User: My target is the chi subunit of DNA polymerase III from Hydrogenophaga, and I have a 75-residue minibinder against it.

Target sequence: MTEVAFHLNVGDRTVYLCRLLRKAYLKGSRVYVLGGASSIDPLDRALWLMAQGEFVPHARSGSAEHVRRRSPIVLGEHEPEWGPVDVLVNLSDQALCGVGVVPRIIEVVGSEPGGREKGRERWRLYRQAGVEPTAHDLSGSVA

Starting binder: LEEKIKAIVSELREFAKKNPDVDISASGNPEKVAADPEKFILGADILYSALFKLMDEQELDDNSVINKIIRLLPQ

This is the structural model for those sequences.
């Protein structure tokens, strides 16, 4: 059964995601981040730079196979070939990606216009599919 | 396992000496990264690819060792 958690009221998505992904990497989790180029291009750069020289190991879905296979974090614009993925982080407008396949999905909802409405839409789709999501409200916890 | 990690670290240090785009002393040095972030990204990308080729050659599949290797390199 796939666990779905919505991370709500995220301020700077790139900063938040770098911290989230670094924690996941250090815990030994394998993460796939699903998003369009406008979302994953800045995240890719930040994962190299934001930890002030202590980069977060990651790959793109288009990277060479030996890099993708070994990387704890893979960023991509399309559903992956489902292998050993512990967590899917969804930055896209797609719903239900990975349901029944991965143990955990994190839906990230920013505070940009339309983001909350799209997040509510995905929440409803999970419920219609028989998944009960949980909410993690981040207002006031990210500086 | 420790023997394989030491071998990879040794080979990565030699790789970095021969590759001018790779500066392993920049790891953990925010002033160096801030001075030329694009050079850091290029070097990190090259180093990361070399790391995984070496892990494949040593038949390592334990992702927990990536962090150990990265931390040992600049020492």
């Amino acid at each position: 059964m796939t666990e779905v958690a919505f991370h709500l009221n995220v301020g700077d998505r790139t900063v938040y995601l770098c911290r989230l992904l670094r924690k996941a990497y250090l815990k030994g989790s394998r993460v796939y981040v699903l998003g369009g180029a406008s979302s994953i291009d800045p995240l890719d750069r930040a994962l190299w730079l934001m930890a002030q020289g202590e980069f977060v190991p990651h790959a793109r879905s288009g990277s060479a196979e030996h890099v993708r296979r070994r990387s704890p974090i893979v960023l991509g614009e399309h559903e992956p070939e489902w292998g050993p993925v512990d967590v899917l982080v969804n930055l896209s407008d797609q719903a239900l990606c990975g349901v029944g396949v991965v143990p955990r999905i994190i839906e990230v909802v920013g505070s940009e216009p339309g983001g909350r409405e799209k997040g509510r839409e995905r929440w409803r789709l999970y419920r219609q599919a028989g998944v009960e999501p949980t909410a993690h409200d981040l207002s006031g916890s990210v500086a | 396992l420790e023997e394989k990690i030491k071998a990879i670290v040794s080979e990565l240090r030699e790789f970095a000496k021969k590759n001018p785009d790779v500066d392993i002393s920049a790891s953990g040095n925010p002033e160096k990264v801030a001075a030329d972030p694009e050079k850091f990204i290029l070097g990190a990308d090259i180093l990361y690819s070399a790391l995984f080729k070496l892990m494949d050659e040593q038949e390592l599949d334990d992702n927990s060792v990536i962090n150990k290797i990265i931390r040992l390199l600049p020492q």

What is the site like?

Expert: The target offers a hydrophobic patch of Trp48, Leu49, Phe55 and Pro57, with Arg45 on one side and a helix bearing His66, Val67, Arg69 and Arg70 on the other. The binder meets it mainly with helix 3, supported by helix 4. Every structure and effect described here is computed rather than measured.

User: What does I41L+K53M+N63H do to the starting binder?

Expert: Predicted affinity falls, so the start remains the current lead. In helix 3, binder Ile41 lies against target Arg45, Trp48 and Leu49, and binder Lys53 against target His66. Asn63 in helix 4 only grazes the target. The variant has no reliable placement, and the loss cannot be assigned to any one substitution.

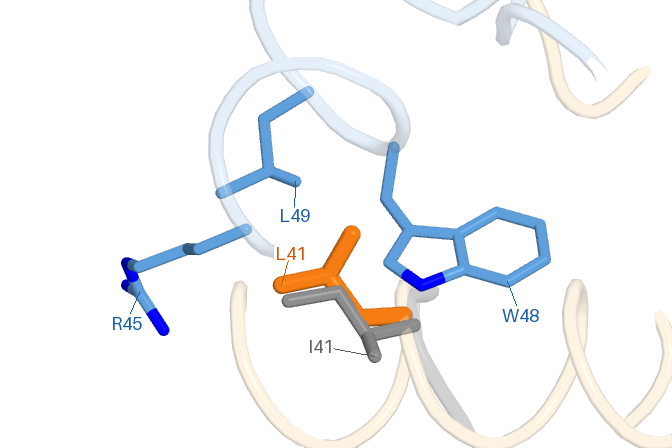
I41L is overlaid on the earlier pose, with the old side chain gray, the new one orange, and target Arg45, Trp48 and Leu49 blue. Here and below, any dashes link polar atoms that lie close in one sampled model; some don't hold up in repeat predictions, and the text doesn't count them.

User: What about P37F, in helix 3?

Expert: It is predicted to bind far worse and is dropped. Binder Pro37 rests on target Leu49, whereas the phenylalanine variant finds no convincing position. A rigid aromatic ring may not fit where the compact proline sits.

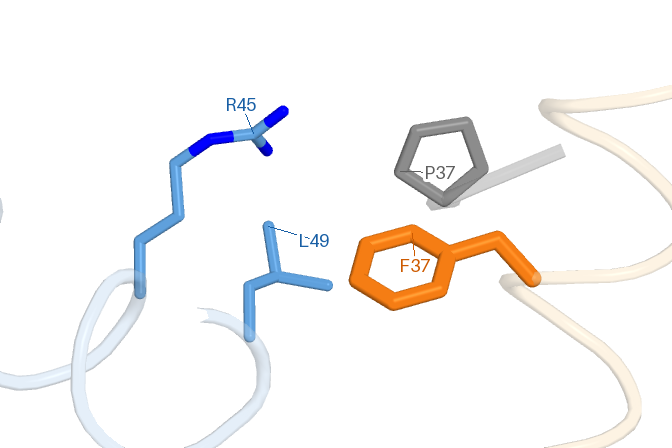
P37F is overlaid on the earlier pose beside target Arg45 and Leu49.

User: And D56P, at the other end of that helix?

Expert: This is predicted to be damaging, so binder Asp56 stays. It forms salt bridges with target Arg69 and Arg70, while the variant's contacts are uncertain. Proline removes the charge, but it also lacks the backbone hydrogen used in helical bonding and may distort this end of the helix.

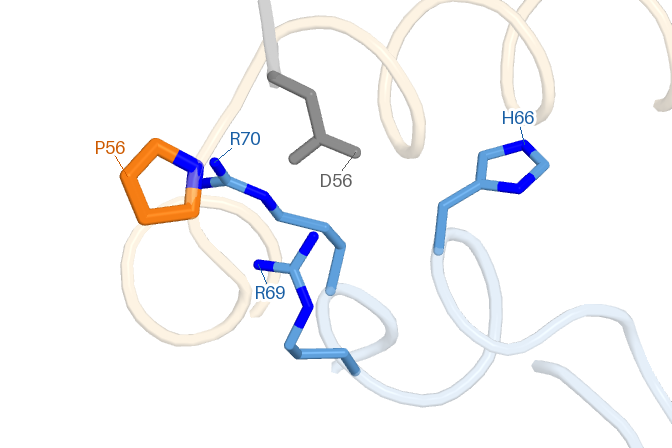
D56P is overlaid on the earlier pose near target His66, Arg69 and Arg70.

User: How does D45R in helix 3 fare?

Expert: Predicted affinity rises, and this variant becomes the current lead. Binder Asp45 hardly reaches target Trp48. The arginine lies against that ring and forms a salt bridge with target Asp44, although binder Ile41 loses its contact with target Arg45. A long, positive side chain plausibly suits this aromatic and acidic neighbourhood better than a short, negative one.

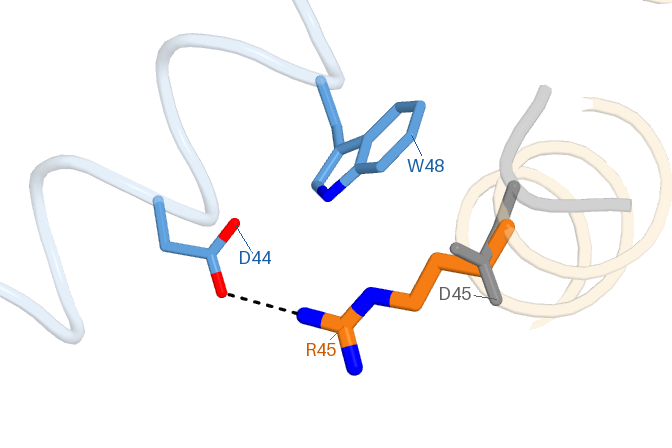
D45R is shown with target Asp44 and Trp48.

User: What happens with Y48Q, one turn along?

Expert: It is predicted to bind better and is carried forward with D45R. Binder Tyr48 touches target Trp48, Phe55, Pro57, His58 and Val67, and hydrogen-bonds to target Ser71 and the His58 backbone. Glutamine keeps the packing with Trp48, Phe55 and Pro57, along with the backbone bond. Meanwhile binder Ile41 regains target Arg45, and binder Phe52 meets target Ser71. The slimmer side chain may let the helix settle more comfortably.

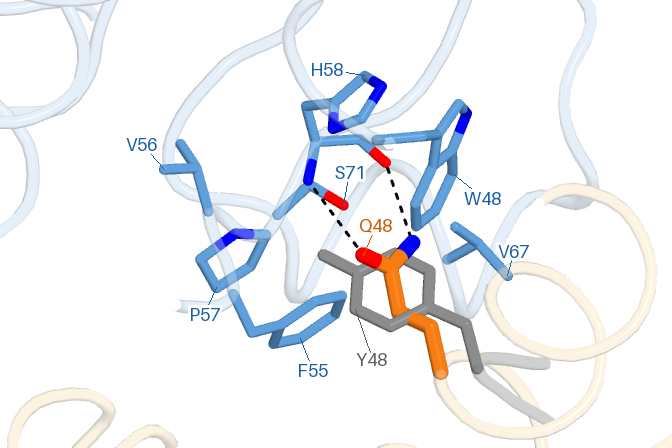
Y48Q is shown among target Trp48, Phe55, Pro57, His58, Val67 and Ser71.

User: What does P37Y+E38Q+Q48F do?

Expert: Predicted affinity falls sharply, and the current lead stands. The variant cannot be placed with confidence. It puts a ring where binder Pro37 meets target Leu49, removes the charge pairing binder Glu38 with target Arg45, and removes the amide linking binder Gln48 to target His58. Given P37F, the tyrosine is a suspect, but the three effects are not separated.

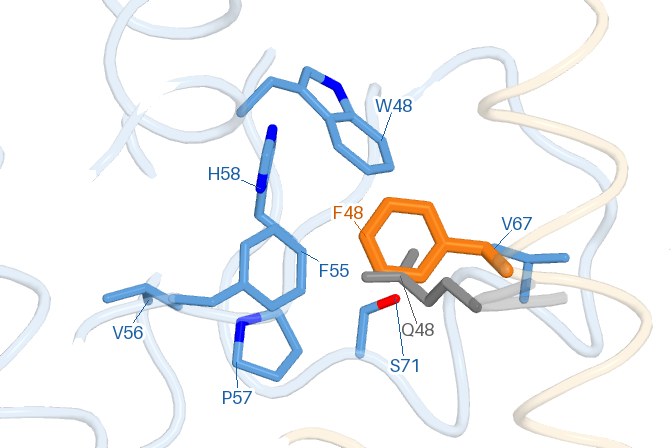
Q48F is shown among target Trp48, Phe55, Pro57 and His58.

User: How about V33W, in helix 2?

Expert: The variant is predicted to bind worse and is set aside. Binder Val33 only brushes target Leu49, while tryptophan packs against it. The contacts do not explain the loss, but they show that added contact need not improve a design.

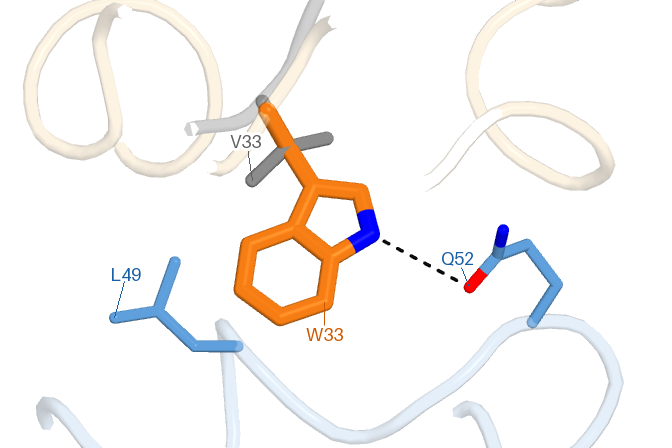
V33W is shown beside target Leu49 and Gln52.

User: And P37W?

Expert: It is predicted to be severely damaging, so proline stays. In place of binder Pro37's fit against target Leu49, there is no dependable arrangement of the complex. This agrees with P37F and suggests that bulky rings are hard to accommodate here.

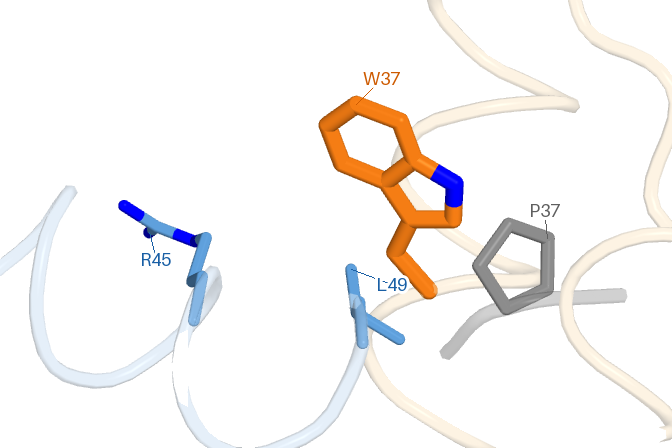
P37W is shown with target Arg45 and Leu49.

User: What is the effect of D56R?

Expert: Predicted affinity is about the same, and the current lead is kept. Binder Asp56's salt bridges with target Arg69 and Arg70 give way to a positive charge near Arg69. Binder Asp61 also loses its bridge to target Arg70, while binder Asn63 gains contact with target Pro72. These bridges seem to add little overall, so the loss with D56P more likely reflects proline's effect on the backbone.

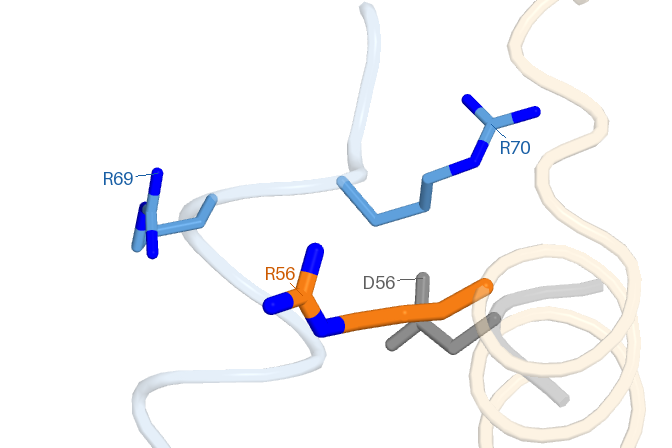
D56R is shown with target Arg69 and Arg70.

User: What about I41N?

Expert: Predicted affinity drops steeply, so binder Ile41 is retained. Isoleucine spans target Arg45, Trp48 and Leu49, but asparagine reaches only Trp48, touching it and hydrogen-bonding to it. A backbone hydrogen bond also appears between binder Gly28 and target Gln52. The new polar bonds apparently cannot replace broad hydrophobic coverage.

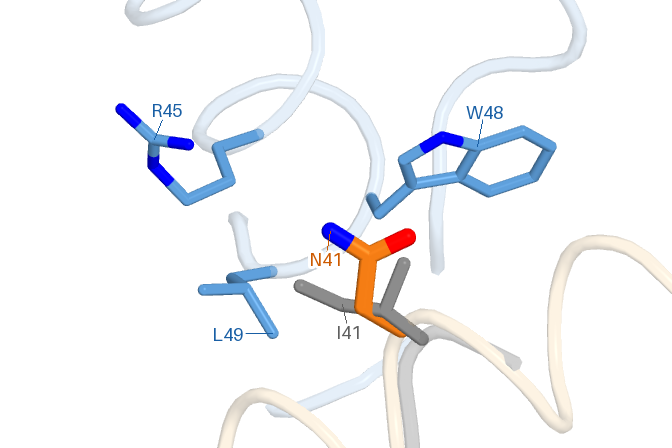
I41N is shown against target Arg45, Trp48 and Leu49.

User: How does K53L compare?

Expert: It is predicted to be tolerated, with no gain to carry forward. Both lysine and leucine lean on target His66, suggesting that this contact needs no charge. Elsewhere, binder Arg71 comes near the similarly charged target Arg22.

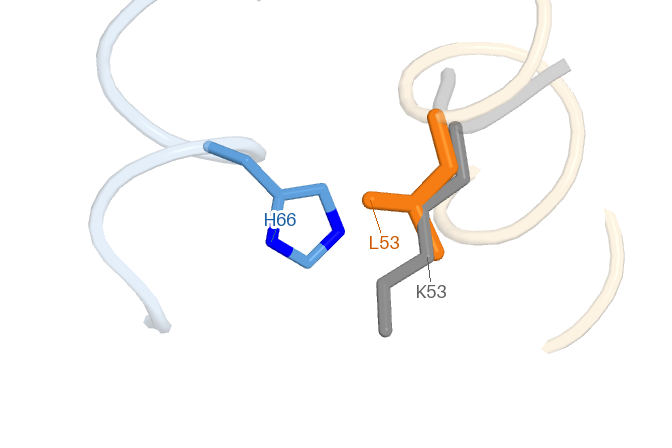
K53L is shown beside target His66.

User: What does Q48G do?

Expert: This variant is predicted to bind much worse and is discarded. Binder Gln48 sits against target Trp48, Phe55 and Pro57 and bonds to the His58 backbone, whereas glycine makes no lasting contact. Shrinking from tyrosine to glutamine preserves those interactions, but removing the side chain probably leaves a gap and may loosen the helix.

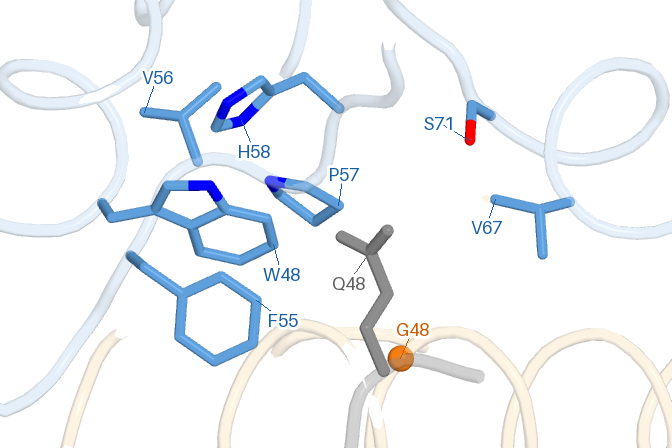
Q48G is shown among target Trp48, Phe55, Pro57 and His58.

User: And N63L, in helix 4?

Expert: Predicted affinity holds level, so the current lead is unchanged. Binder Asn63 hydrogen-bonds to the backbone of target Arg70, while leucine instead rests on target Arg30 and Pro72. Binder Ser27 and Phe40 gain contacts with target Gly53, but binder Gln48 loses target Phe55, and binder Arg71 approaches the positive target Arg22. The gains and losses may cancel.

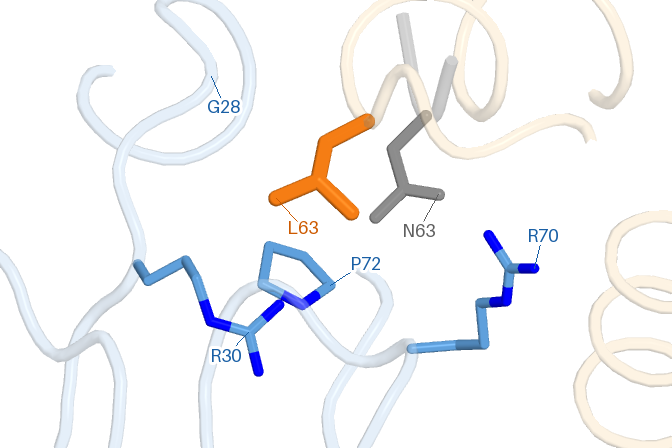
N63L is shown with target Gly28, Arg30, Arg70 and Pro72.

User: What comes of S27F+A44M+D61N?

Expert: The combination is predicted to be advantageous, and all three substitutions join the current lead. In helix 3, binder Ala44 touches only target Trp48, while methionine also reaches Phe55. The other two lie in loops. Binder Ser27 skims target Gly53, and phenylalanine there has no consistent contact. At binder position 61, a salt bridge to target Arg70 becomes a hydrogen bond. Fuller packing by Met44 is a plausible explanation, but this variant does not isolate it.

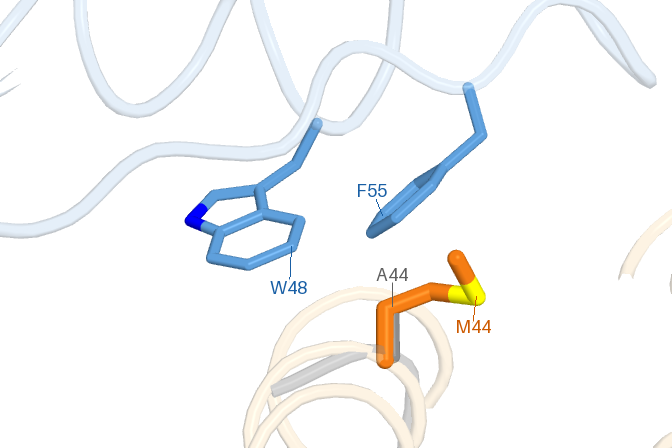
A44M is shown against target Trp48 and Phe55.

User: What if N61D restores the aspartate?

Expert: Predicted affinity is essentially unchanged, and binder Asn61 stays. Its hydrogen bond with target Arg70 turns back into a salt bridge, and either seems adequate. The preceding gain therefore probably comes from S27F, A44M or both.

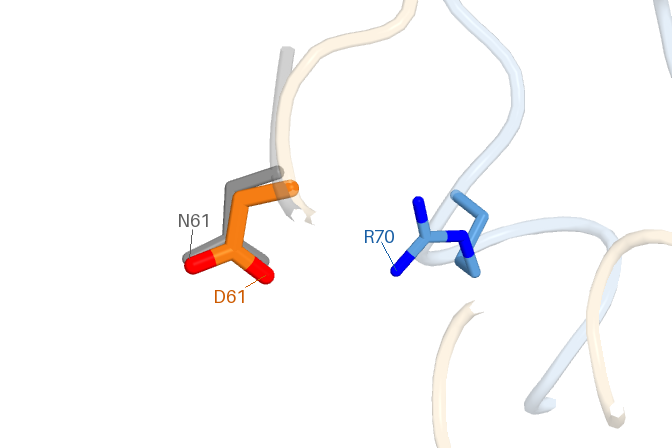
N61D is shown beside target Arg70.

User: How does F52R in helix 3 fare?

Expert: It is predicted to be highly damaging and is not kept. Binder Phe52 nestles among target Pro57, Val67, Arg70 and Ser71, while the arginine variant has no trustworthy placement. It likely sacrifices hydrophobic packing while pushing a positive charge into a snug spot beside target Arg70.

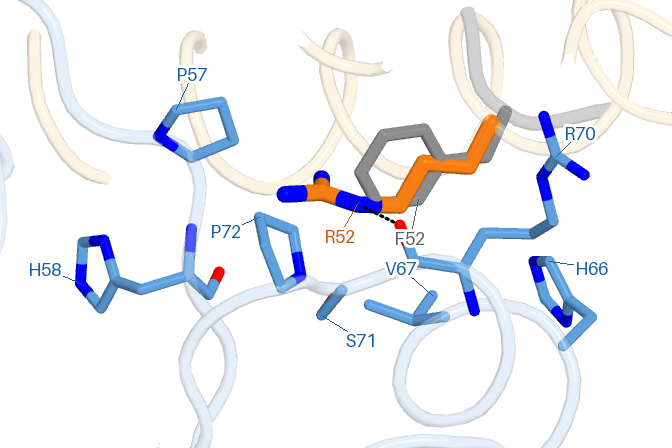
F52R is shown among target Pro57, Val67, Arg70 and Ser71.

User: What about R45V on the binder?

Expert: Predicted affinity falls a long way, so the arginine remains. Both side chains touch target Trp48, and the earlier bridge to target Asp44 is not seen in the current lead, so local contacts explain little. Farther off, binder Ser49 loses its hydrogen bonds to target His66, and binder Asp56 its bridge to target Arg69. The backbones of binder Phe52 and Leu60 gain bonds to target Arg70 and Tyr25, respectively. Short, branched valine may shift how the helix sits.

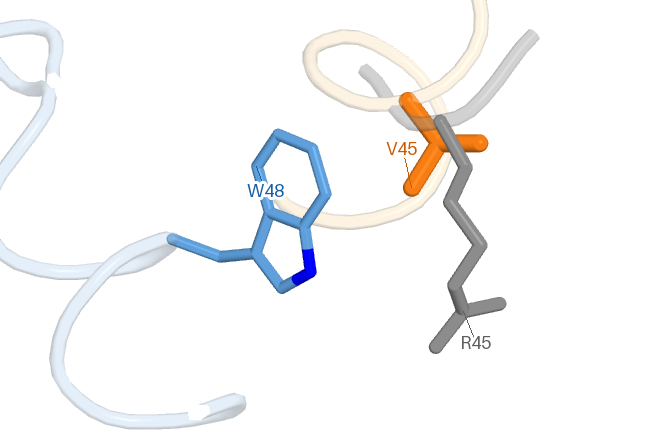
R45V is shown against target Trp48.

User: And P37M?

Expert: It is predicted to bind about as well as the current lead, which keeps proline. Both residues rest on target Leu49. Binder Phe40 and Met44 also pick up target Ala51, and binder Gly28 makes a backbone bond with target Gln52. Proline thus appears replaceable, and flexible methionine may bend into a space that aromatic rings cannot use.

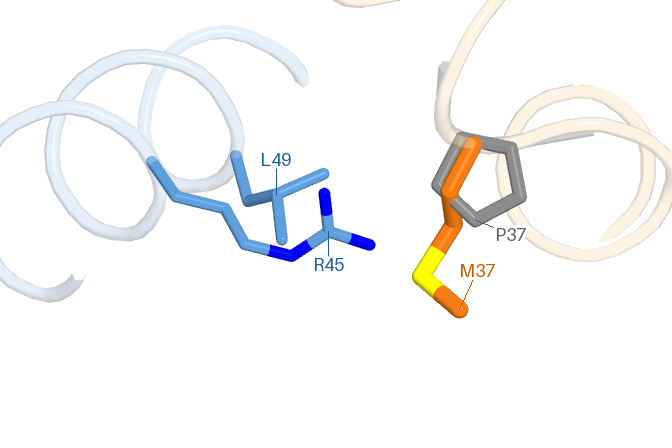
P37M is shown with target Arg45 and Leu49.

User: Which design comes out best overall?

Expert: The one carrying S27F+A44M+D45R+Y48Q+D61N. It is predicted to bind far better than the start, and its interface is modelled with confidence.

Final binder: LEEKIKAIVSELREFAKKNPDVDISAFGNPEKVAADPEKFILGMRILQSALFKLMDEQELNDNSVINKIIRLLPQ

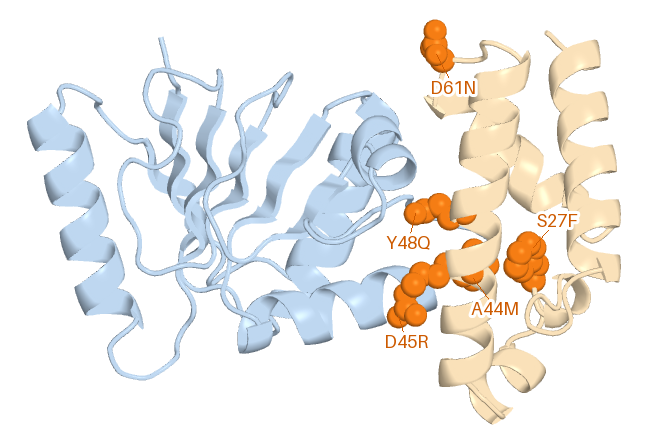
The whole complex shows the target in pale blue and the binder in pale orange, with side chains that differ from the start as orange spheres.

User: What does this target want from a binder?

Expert: The predictions favor a helix that closely covers target Trp48, Leu49, Phe55 and Pro57. On the binder, that means hydrophobic Ile41 and Phe52, a long arginine at 45, and a glutamine at 48 that both packs and bonds to the target backbone. Met44 fits this pattern, though its benefit is not separated from that of Phe27. Binder Ile66, Asn67 and Ile70 add contacts from helix 4, but no variant tests them.

The predictions allow more freedom at binder positions 53, 56, 61 and 63, where individual charges or polar bonds can be exchanged with little effect. At binder position 37 they favor proline or methionine over aromatic rings. They also weigh against tryptophan at 33, asparagine at 41, valine at 45, glycine at 48, arginine at 52 and proline at 56.